# Mutating a minibinder against an ERF family protein

The target, an ERF family protein from Actinomycetes (possibly a single domain of it): MSVHETMIEVAREVTGLAKRDRNEGQRFMFRGIDAVMNAFGPAMRTHGLMALPTVEDITVTEKTSNRGAVMQLVRVKMRLTFVNAEGETDDRTVVWGEAMDSGDKATAKAHSVALRTAYLQAFCLPTDERDPDADSYEISPEQQERDRAEWSARIAAAQSVEDCRKLWAGAQQVGLTAEITARVAELKAGESGD

The starting design, an 83-residue minibinder: SDYWDLEELLSYDPEEQKEEIDDIAENMSLMQLELYSKDELEEKLDFLEDFAEENPEASQESIEDIIELVKFGIDEAEEAENQ

Here is the predicted structure of the unmutated complex.
């Protein structure tokens, strides 16, 4: 069995569980890394699939507010390598995760964010099951690339900061958070010029 | 959904509240805070402080992490308004 056939069997089991729990099951099933692990762990053990994360890049930035508060911003680039029982691998899942923390937890948080994102992207799972557009998201990797271009166009067409807030979750999923932040800055400059 | 629609927490049971709070604390970024005005962030801070007080079983460490980041965002929003 190929690693991709193993991943498909895992995906079928995980999505079958979400369908039985209707409207809330899939939403809470993938809310954070612990929820993702609880959803995927049993299926991966049953079908003989492992996921091995590798941090390929890390950026640490320290920010200080004008009142002296200090925050660390950490961004990690993570490769998630899937391995099946036959030792076949897929290593094409590469994501970025970022987090902020006033203490020493930012790196661990960024790692957890990246890991959750990698699972969701690798298995093509939606982030919000209540969005009517989410019902159309049984999506191949090729469709994800087309959706990235569509999301970029939606961000460029946003007419208010509120529109950008509604787009945030989707932009994060396809790696366009820098683009949406730039759009917000443009919109704020237009508003505050008044 | 917008992670910063905190009033939704009131509609969840305690286990779901915990999962949501932990997710917000883990996934929150300064870039997302830049989407909000100082006044909006101050309202979120007031909600979080009241929520922490009223729900001692909630994830207090995660709530405190969110509060610290929101306070940082308030400082940044105030500085931006003075430019």
């Amino acid at each position: 069995m190929s690693v991709h056939e193993t991943m498909i069997e895992v995906a079928r089991e995980v999505t079958g569980l979400a369908k039985r729990d209707r409207n809330e099951g899939q939403r809470f099933m993938f809310r954070g890394i612990d929820a993702v692990m609880n959803a995927f762990g049993p299926a991966m053990r049953t079908h003989g699939l492992m996921a091995l994360p590798t941090v390929e890049d890390i950026t640490v930035t320290e920010k200080t507010s004008n009142r002296g508060a200090v925050m660390q911003l950490v961004r990690v680039k993570m490769r998630l390598t899937f391995v099946n029982a036959e030792g076949e691998t897929d290593d094409r899942t590469v994501v970025w995760g970022e987090a902020m923390d006033s203490g020493d937890k930012a790196t661990a948080k960024a790692h957890s964010v990246a890991l959750r994102t990698a699972y969701l992207q690798a298995f093509c799972l939606p982030t919000d099951e209540r969005d009517p557009d989410a019902d159309s998201y049984e999506i191949s990797p090729e469709q994800q690339e087309r959706d990235r271009a569509e999301w970029s166009a939606r961000i460029a067409a946003a007419q208010s900061v509120e529109d950008c807030r509604k787009l945030w979750a989707g932009a994060q999923q396809v790696g366009l958070t820098a683009e949406i932040t730039a759009r917000v800055a443009e919109l704020k400059a237009g508003e505050s010029g008044d | 959904s917008d992670y910063w629609d905190l009033e939704e927490l009131l509609s969840y049971d305690p286990e779901e509240q915990k999962e949501e709070i932990d997710d917000i604390a883990e996934n929150m970024s300064l870039m997302q805070l830049e989407l909000y005005s100082k006044d909006e962030l101050e309202e979120k801070l007031d909600f979080l402080e009241d929520f922490a007080e009223e729900n001692p079983e909630a994830s207090q460490e995660s709530i405190e992490d969110i509060i610290e980041l929101v306070k940082f965002g308030i400082d940044e929003a105030e500085e931006a308004e003075n430019q």

The site mixes basic and nonpolar surfaces. Acidic side chains on the binder's first two helices meet target Arg27 and Arg31. Its third helix lies against target Arg165, Trp168, Thr181 and Val184. Its fifth helix pairs with target Lys105 and Lys109, then runs along a stretch of strand and loop bearing target Lys63, Ser65, Arg67 and Met71.

All structures and binding effects here are computed predictions, not measurements. Each mutant is made from and compared with the working design, meaning the best one so far.

## 1. Asp75Tyr

Describe the predicted binding consequence of Asp75Tyr.

Result: Decline. On the binder's fifth helix, Asp75 hydrogen-bonds to target Ser65 and forms a salt bridge with target Arg67. The mutant has no reliable bound pose, plausibly because a bulky, neutral tyrosine cannot replace that small carboxylate. Asp75 stays.

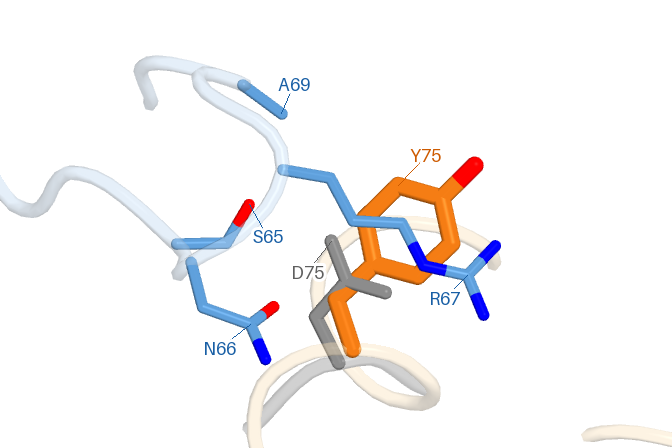
Asp75Tyr beside target Ser65, Asn66 and Arg67, with the old side chain gray, the new one orange and target residues blue. Here and below, any dashes link polar atoms that lie close in one sampled model; only those that persist from model to model count as bonds in the text.

## 2. Glu40Arg, Phe72Leu and Asp75Arg

How do Glu40Arg, Phe72Leu and Asp75Arg alter the way the binder recognises the target?

Result: Predicted recognition worsens, and the mutant is dropped. Binder Glu40, on the fourth helix, pairs with target Arg165, and Asp75 with target Arg67, while Phe72 rests against target Met71 and its neighbours. The mutant cannot be placed with confidence. Arginines facing arginines probably repel, but the three effects cannot be separated.

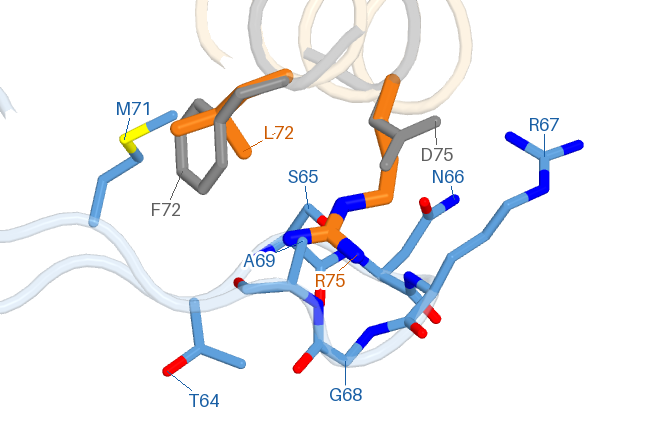
Phe72Leu and Asp75Arg laid onto the earlier design's pose, near target Ser65, Arg67 and Met71.

## 3. Met31Gln and Gln32Val

Predict the consequence of Met31Gln and Gln32Val for target engagement.

Result: Probably little change in engagement. Both third-helix positions still touch target Trp168, though position 31 leaves target Thr181. The pose shifts, trading contacts: binder Asp23 gains a hydrogen bond to the backbone of target Gly32, for example, while binder Asp65 loses its salt bridge to target Lys109. Gains and losses may cancel, and neither mutation is kept.

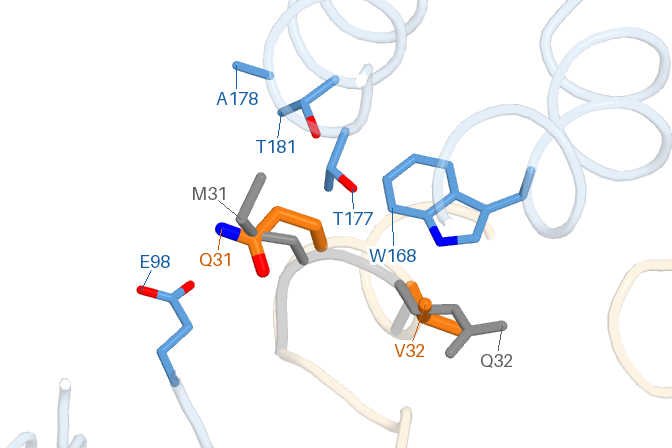
Met31Gln and Gln32Val near target Glu98, Trp168 and Thr181.

## 4. Phe72Leu

What is the expected binding consequence of Phe72Leu alone?

Result: Decline. The binder's Phe72 ring spreads across target Lys63, Thr64, Ser65, Ala69 and Met71. With leucine, no convincing complex emerges. The starting pose seems to depend on this broad contact, which a smaller, branched side chain may not supply. The working design is unchanged.

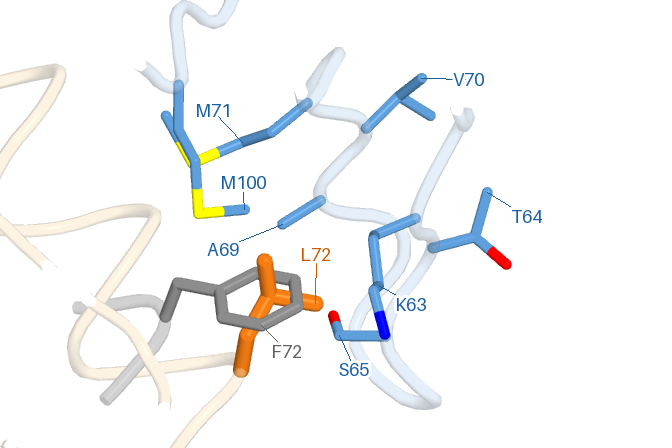
Phe72Leu near target Lys63, Ser65, Ala69 and Met71.

## 5. Asp23Glu and Met28Leu

How do Asp23Glu and Met28Leu alter recognition of the target?

Result: Modelled recognition worsens, so both are discarded. Binder Asp23, on the second helix, forms a salt bridge with target Arg31, and the binder's loop residue Met28 only grazes target Met100. Although both mutations are conservative, the bound position becomes uncertain. A longer acid or a newly branched side chain could be responsible.

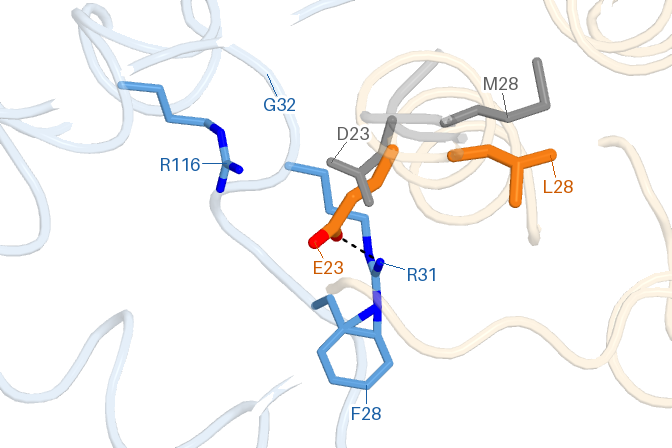
Asp23Glu and Met28Leu with target Phe28, Arg31, Gly32 and Arg116.

## 6. Asp13Thr

Predict the consequence of Asp13Thr for target engagement.

Result: Probably no change in engagement. Position 13 lies in a binder loop, where neither aspartate nor threonine makes lasting contact with the target, which likely explains the indifference. The mutation is not carried forward.

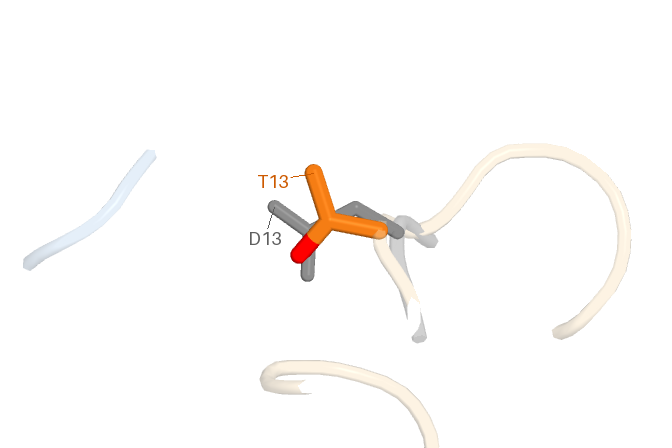
Asp13Thr, with no target residue close enough to be drawn.

## 7. Glu34Ser, Glu61Ser and Asp75Glu

Give a verdict on the predicted binding consequence of Glu34Ser, Glu61Ser and Asp75Glu.

Result: Decline. Binder Glu34 hydrogen-bonds through its backbone to target Lys188, Glu61 pairs with target Lys105, and Asp75 with target Arg67. The mutant finds no dependable pose and is set aside. Removing a salt bridge or lengthening the acid at 75 might contribute, but no mutation is isolated here.

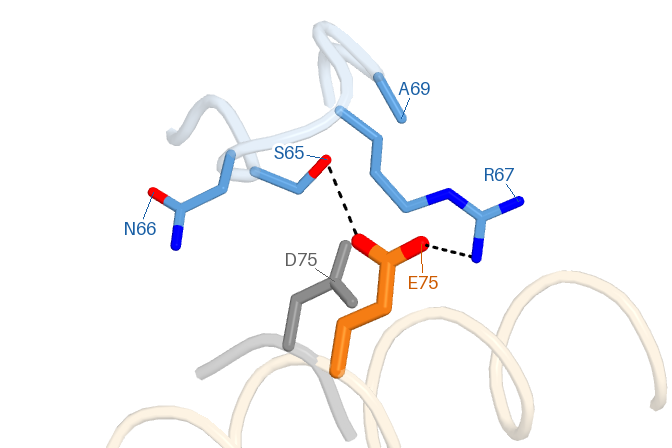
Asp75Glu near target Ser65, Asn66 and Arg67.

## 8. Met31Leu and Glu34Met

How do Met31Leu and Glu34Met alter the way the binder recognises the target?

Result: Predicted recognition improves greatly, and this mutant becomes the working design. Binder Met31 touched target Trp168 and Thr181. In a shifted pose, Leu31 also reaches target Leu73, Glu98, Ala99, Met100 and Ala178, and its backbone hydrogen-bonds to Thr181. Binder Met34 keeps the backbone bond to target Lys188 and adds packing against target Thr181.

Nearby, the backbone of binder Met28 now bonds to target Lys109. Against that, the binder loses its packing with target Phe28 and its Glu61 salt bridge, and binder Glu26 approaches the like-charged target Asp34. Better nonpolar burial around the third helix probably outweighs these costs, though the credit belongs to the pair.

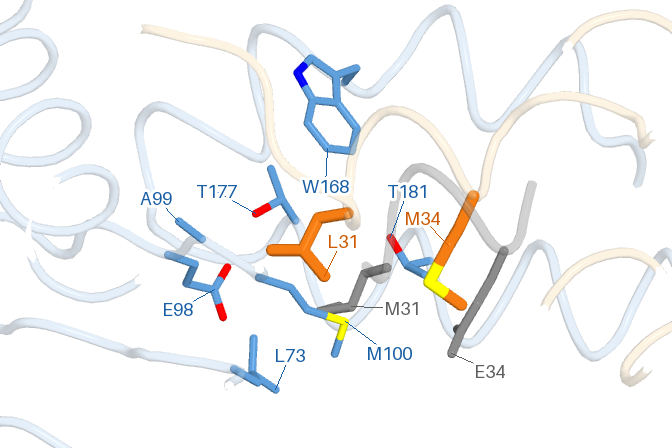
Met31Leu and Glu34Met among target Leu73, Ala99, Met100, Trp168 and Thr181.

## 9. Glu26Lys, Gln32Glu and Phe72Asp

Predict the consequence of Glu26Lys, Gln32Glu and Phe72Asp for target engagement.

Result: Probably stronger engagement, and all three join the working design. On the binder's second helix, Lys26 turns a like-charge encounter with target Asp34 into a salt bridge, and binder Asp23 gains a hydrogen bond to the backbone of that same aspartate. Binder Glu32 touches target Trp168, as glutamine did.

Binder Asp72 gives up the ring's contacts with target Ser65, Ala69 and Met71 and sits near another acid, target Asp101. That looks unfavourable, so the new salt bridge may be compensating, and the shifted pose may need the ring less than the starting pose did.

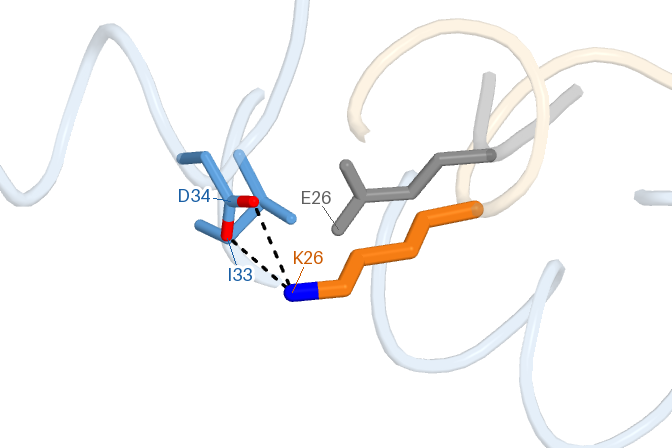
Glu26Lys beside target Ile33 and Asp34.

## 10. Tyr36Phe

Describe the computed binding consequence of Tyr36Phe.

Result: Improvement. In the loop after the binder's third helix, position 36 keeps its backbone hydrogen bond to target Lys188 but stops leaning on target Arg165. Elsewhere, binder Asp23 gains a hydrogen bond to the backbone of target Gly32. These contacts do not clearly explain why removing the hydroxyl helps. Phe36 enters the working design.

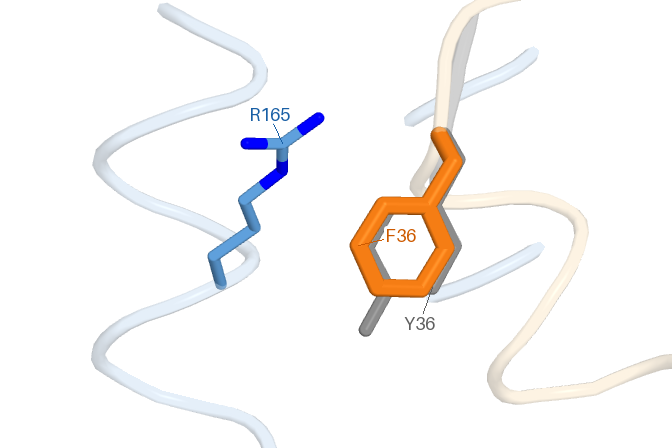
Tyr36Phe beside target Arg165.

## 11. Met34Arg

How does Met34Arg alter recognition of the target?

Result: Recognition is predicted to worsen. Like methionine, binder Arg34 touches target Thr181 and bonds through its backbone to target Lys188. The losses fall on its neighbours: binder Leu31 loses target Ala178 and its backbone bond to Thr181, and binder Leu35 loses target Val184. A long, charged side chain apparently unsettles the third helix's packing. Met34 stays.

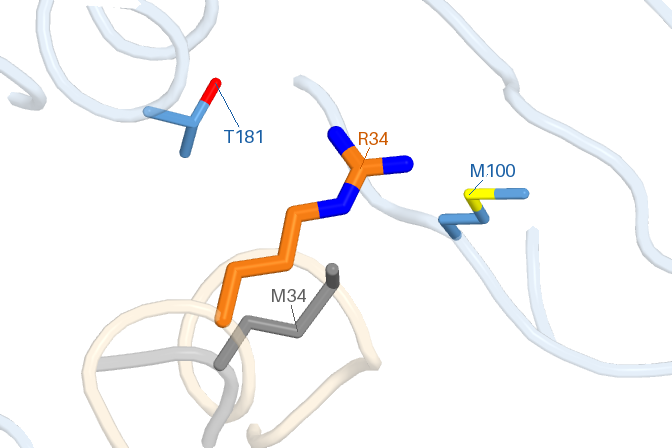
Met34Arg near target Met100 and Thr181.

## 12. Lys26Glu

Predict the consequence of Lys26Glu for target engagement.

Result: Probably weaker engagement. The salt bridge with target Asp34 gives way to neighbouring negative charges, and the pose shifts. Binder Asp75 gains hydrogen bonds to target Ser65 and Asn66, but binder Asp23 loses contacts with target Gly32 and Ile33, and binder Glu8 its salt bridge to target Arg31. This reversal isolates position 26 and supports a preference for positive over negative charge there. Lys26 is retained.

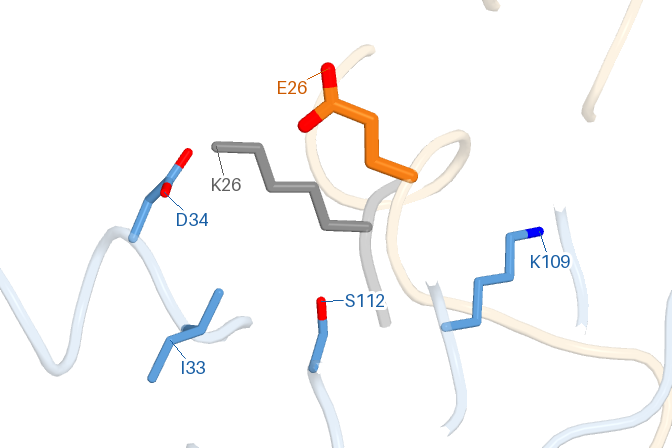
Lys26Glu with target Ile33, Asp34, Lys109 and Ser112.

## 13. Asp22Ser, Asp75Glu and Glu76Arg

Briefly describe the predicted binding consequence of Asp22Ser, Asp75Glu and Glu76Arg.

Result: Steep decline. Binder Asp22 only brushes target Asp34, whereas binder Asp75 and Glu76 form salt bridges with target Arg67 and Lys63, respectively. The mutant has no trustworthy pose and is rejected. Charge reversal opposite Lys63 is a plausible cause, but the other mutations may share the blame.

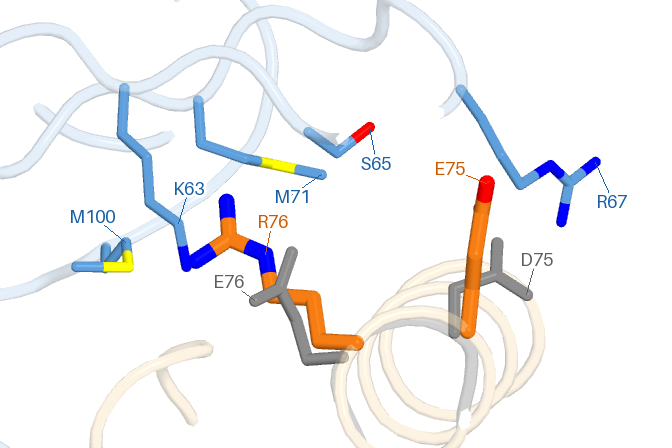
Asp75Glu and Glu76Arg laid onto the earlier design's pose, near target Lys63, Ser65 and Arg67.

## 14. Glu32Ile

How does Glu32Ile alter the way the binder recognises the target?

Result: Predicted recognition is essentially unchanged. Isoleucine lies against target Trp168, as glutamate does. Binder Leu35 gains contact with target Ile180, while binder Glu8 loses its salt bridge to target Arg31. Glutamine, valine, glutamate and isoleucine all reach the tryptophan, suggesting a tolerant position. The working design keeps Glu32.

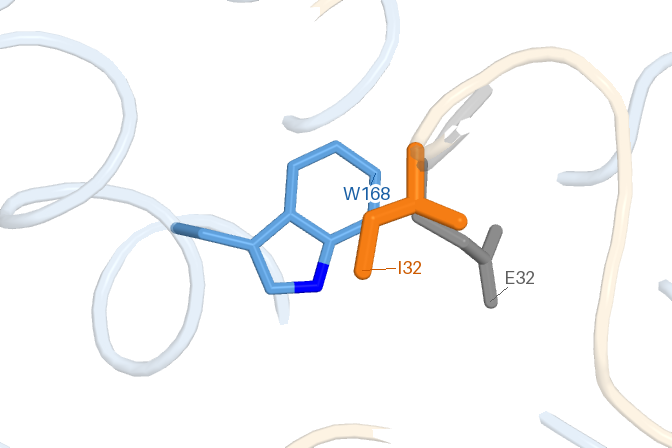
Glu32Ile beside target Trp168.

## 15. Asp75Ser

Predict the consequence of Asp75Ser for target engagement.

Result: Probably weaker engagement. Binder Asp75 rests against target Arg67 in a salt bridge, while serine makes no persistent contact. Farther away, the backbone of binder Ala25 gains a bond to target Lys109, but binder Leu31 loses its bond to target Thr181 and binder Leu35 its packing with target Arg165. Since small serine and large tyrosine both fare worse, the missing charge is the likely common cause. Asp75 stays.

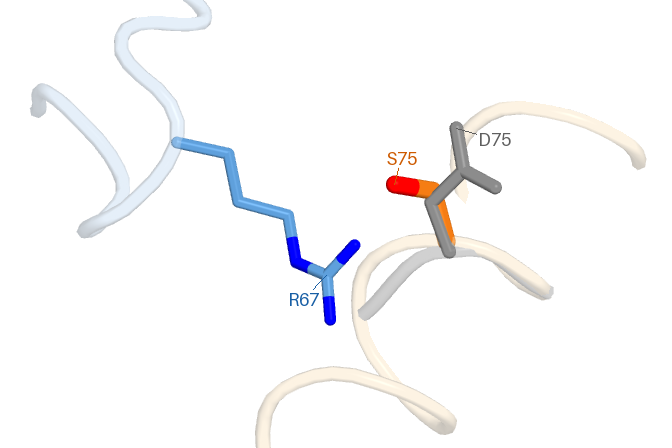
Asp75Ser beside target Arg67.

## 16. Asp23Thr and Leu31Tyr

Briefly describe the expected binding consequence of Asp23Thr and Leu31Tyr.

Result: Severe decline. Binder Asp23 hydrogen-bonds to the target backbone from Gly32 to Ala35, where a helix begins and a carboxylate is well suited to exposed amide groups. Binder Leu31 nestles among target Leu73, Met100, Ala178 and Thr181. The mutant yields no credible complex and is dropped. Threonine may fail to cap the helix, tyrosine may overfill the pocket, or both.

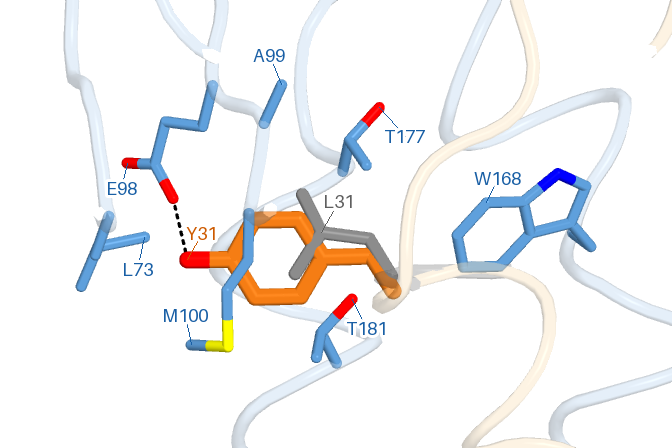
Leu31Tyr among target Leu73, Ala99, Met100, Trp168 and Thr181.

## The final design and what the target wants

The best design is mutant 10, carrying Glu26Lys, Met31Leu, Gln32Glu, Glu34Met, Tyr36Phe and Phe72Asp. It is predicted to bind far better than the start, with a confidently modelled interface.

Its sequence: SDYWDLEELLSYDPEEQKEEIDDIAKNMSLLELMLFSKDELEEKLDFLEDFAEENPEASQESIEDIIELVKDGIDEAEEAENQ

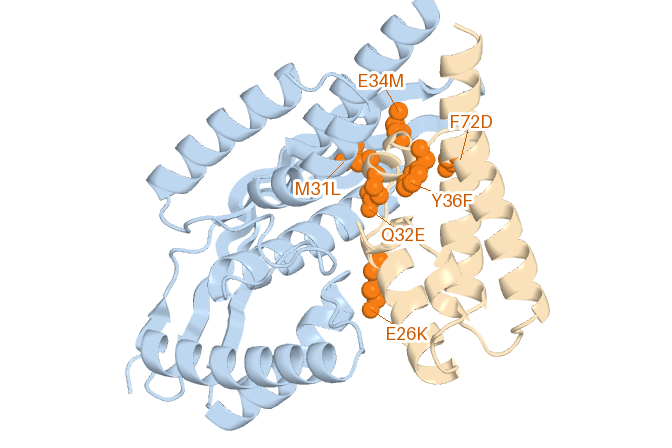
The whole final complex, with the target pale blue, the binder pale orange and side chains that differ from the start as orange spheres.

The predictions favour a nonpolar face on the binder's third helix: Leu31 in the pocket around target Leu73, Met100 and Thr181, Met34 alongside it, and Leu35 against target Arg165, Trp168 and Val184. Leu31 and Met34 earn their gain as a pair. Binder position 32 accepts varied side chains, and phenylalanine is preferred to tyrosine at 36, for unclear reasons.

Around this core, they favour matched charges: binder Lys26 opposite target Asp34, and binder Asp75 opposite target Arg67. Binder Asp23 at the start of the target helix, Glu40 facing target Arg165 and Glu76 facing target Lys63 also look worth keeping, though none is mutated alone. The aromatic ring at binder position 72 appears important in the starting pose but dispensable in the later one.

The predictions argue against glutamate at binder position 26, arginine at 34 and neutral side chains at 75. On the weaker evidence of combined mutations, they also discourage a bulky ring at 31, replacing the short acids at 23 and 75 even with glutamate, and placing arginines opposite the target's basic residues.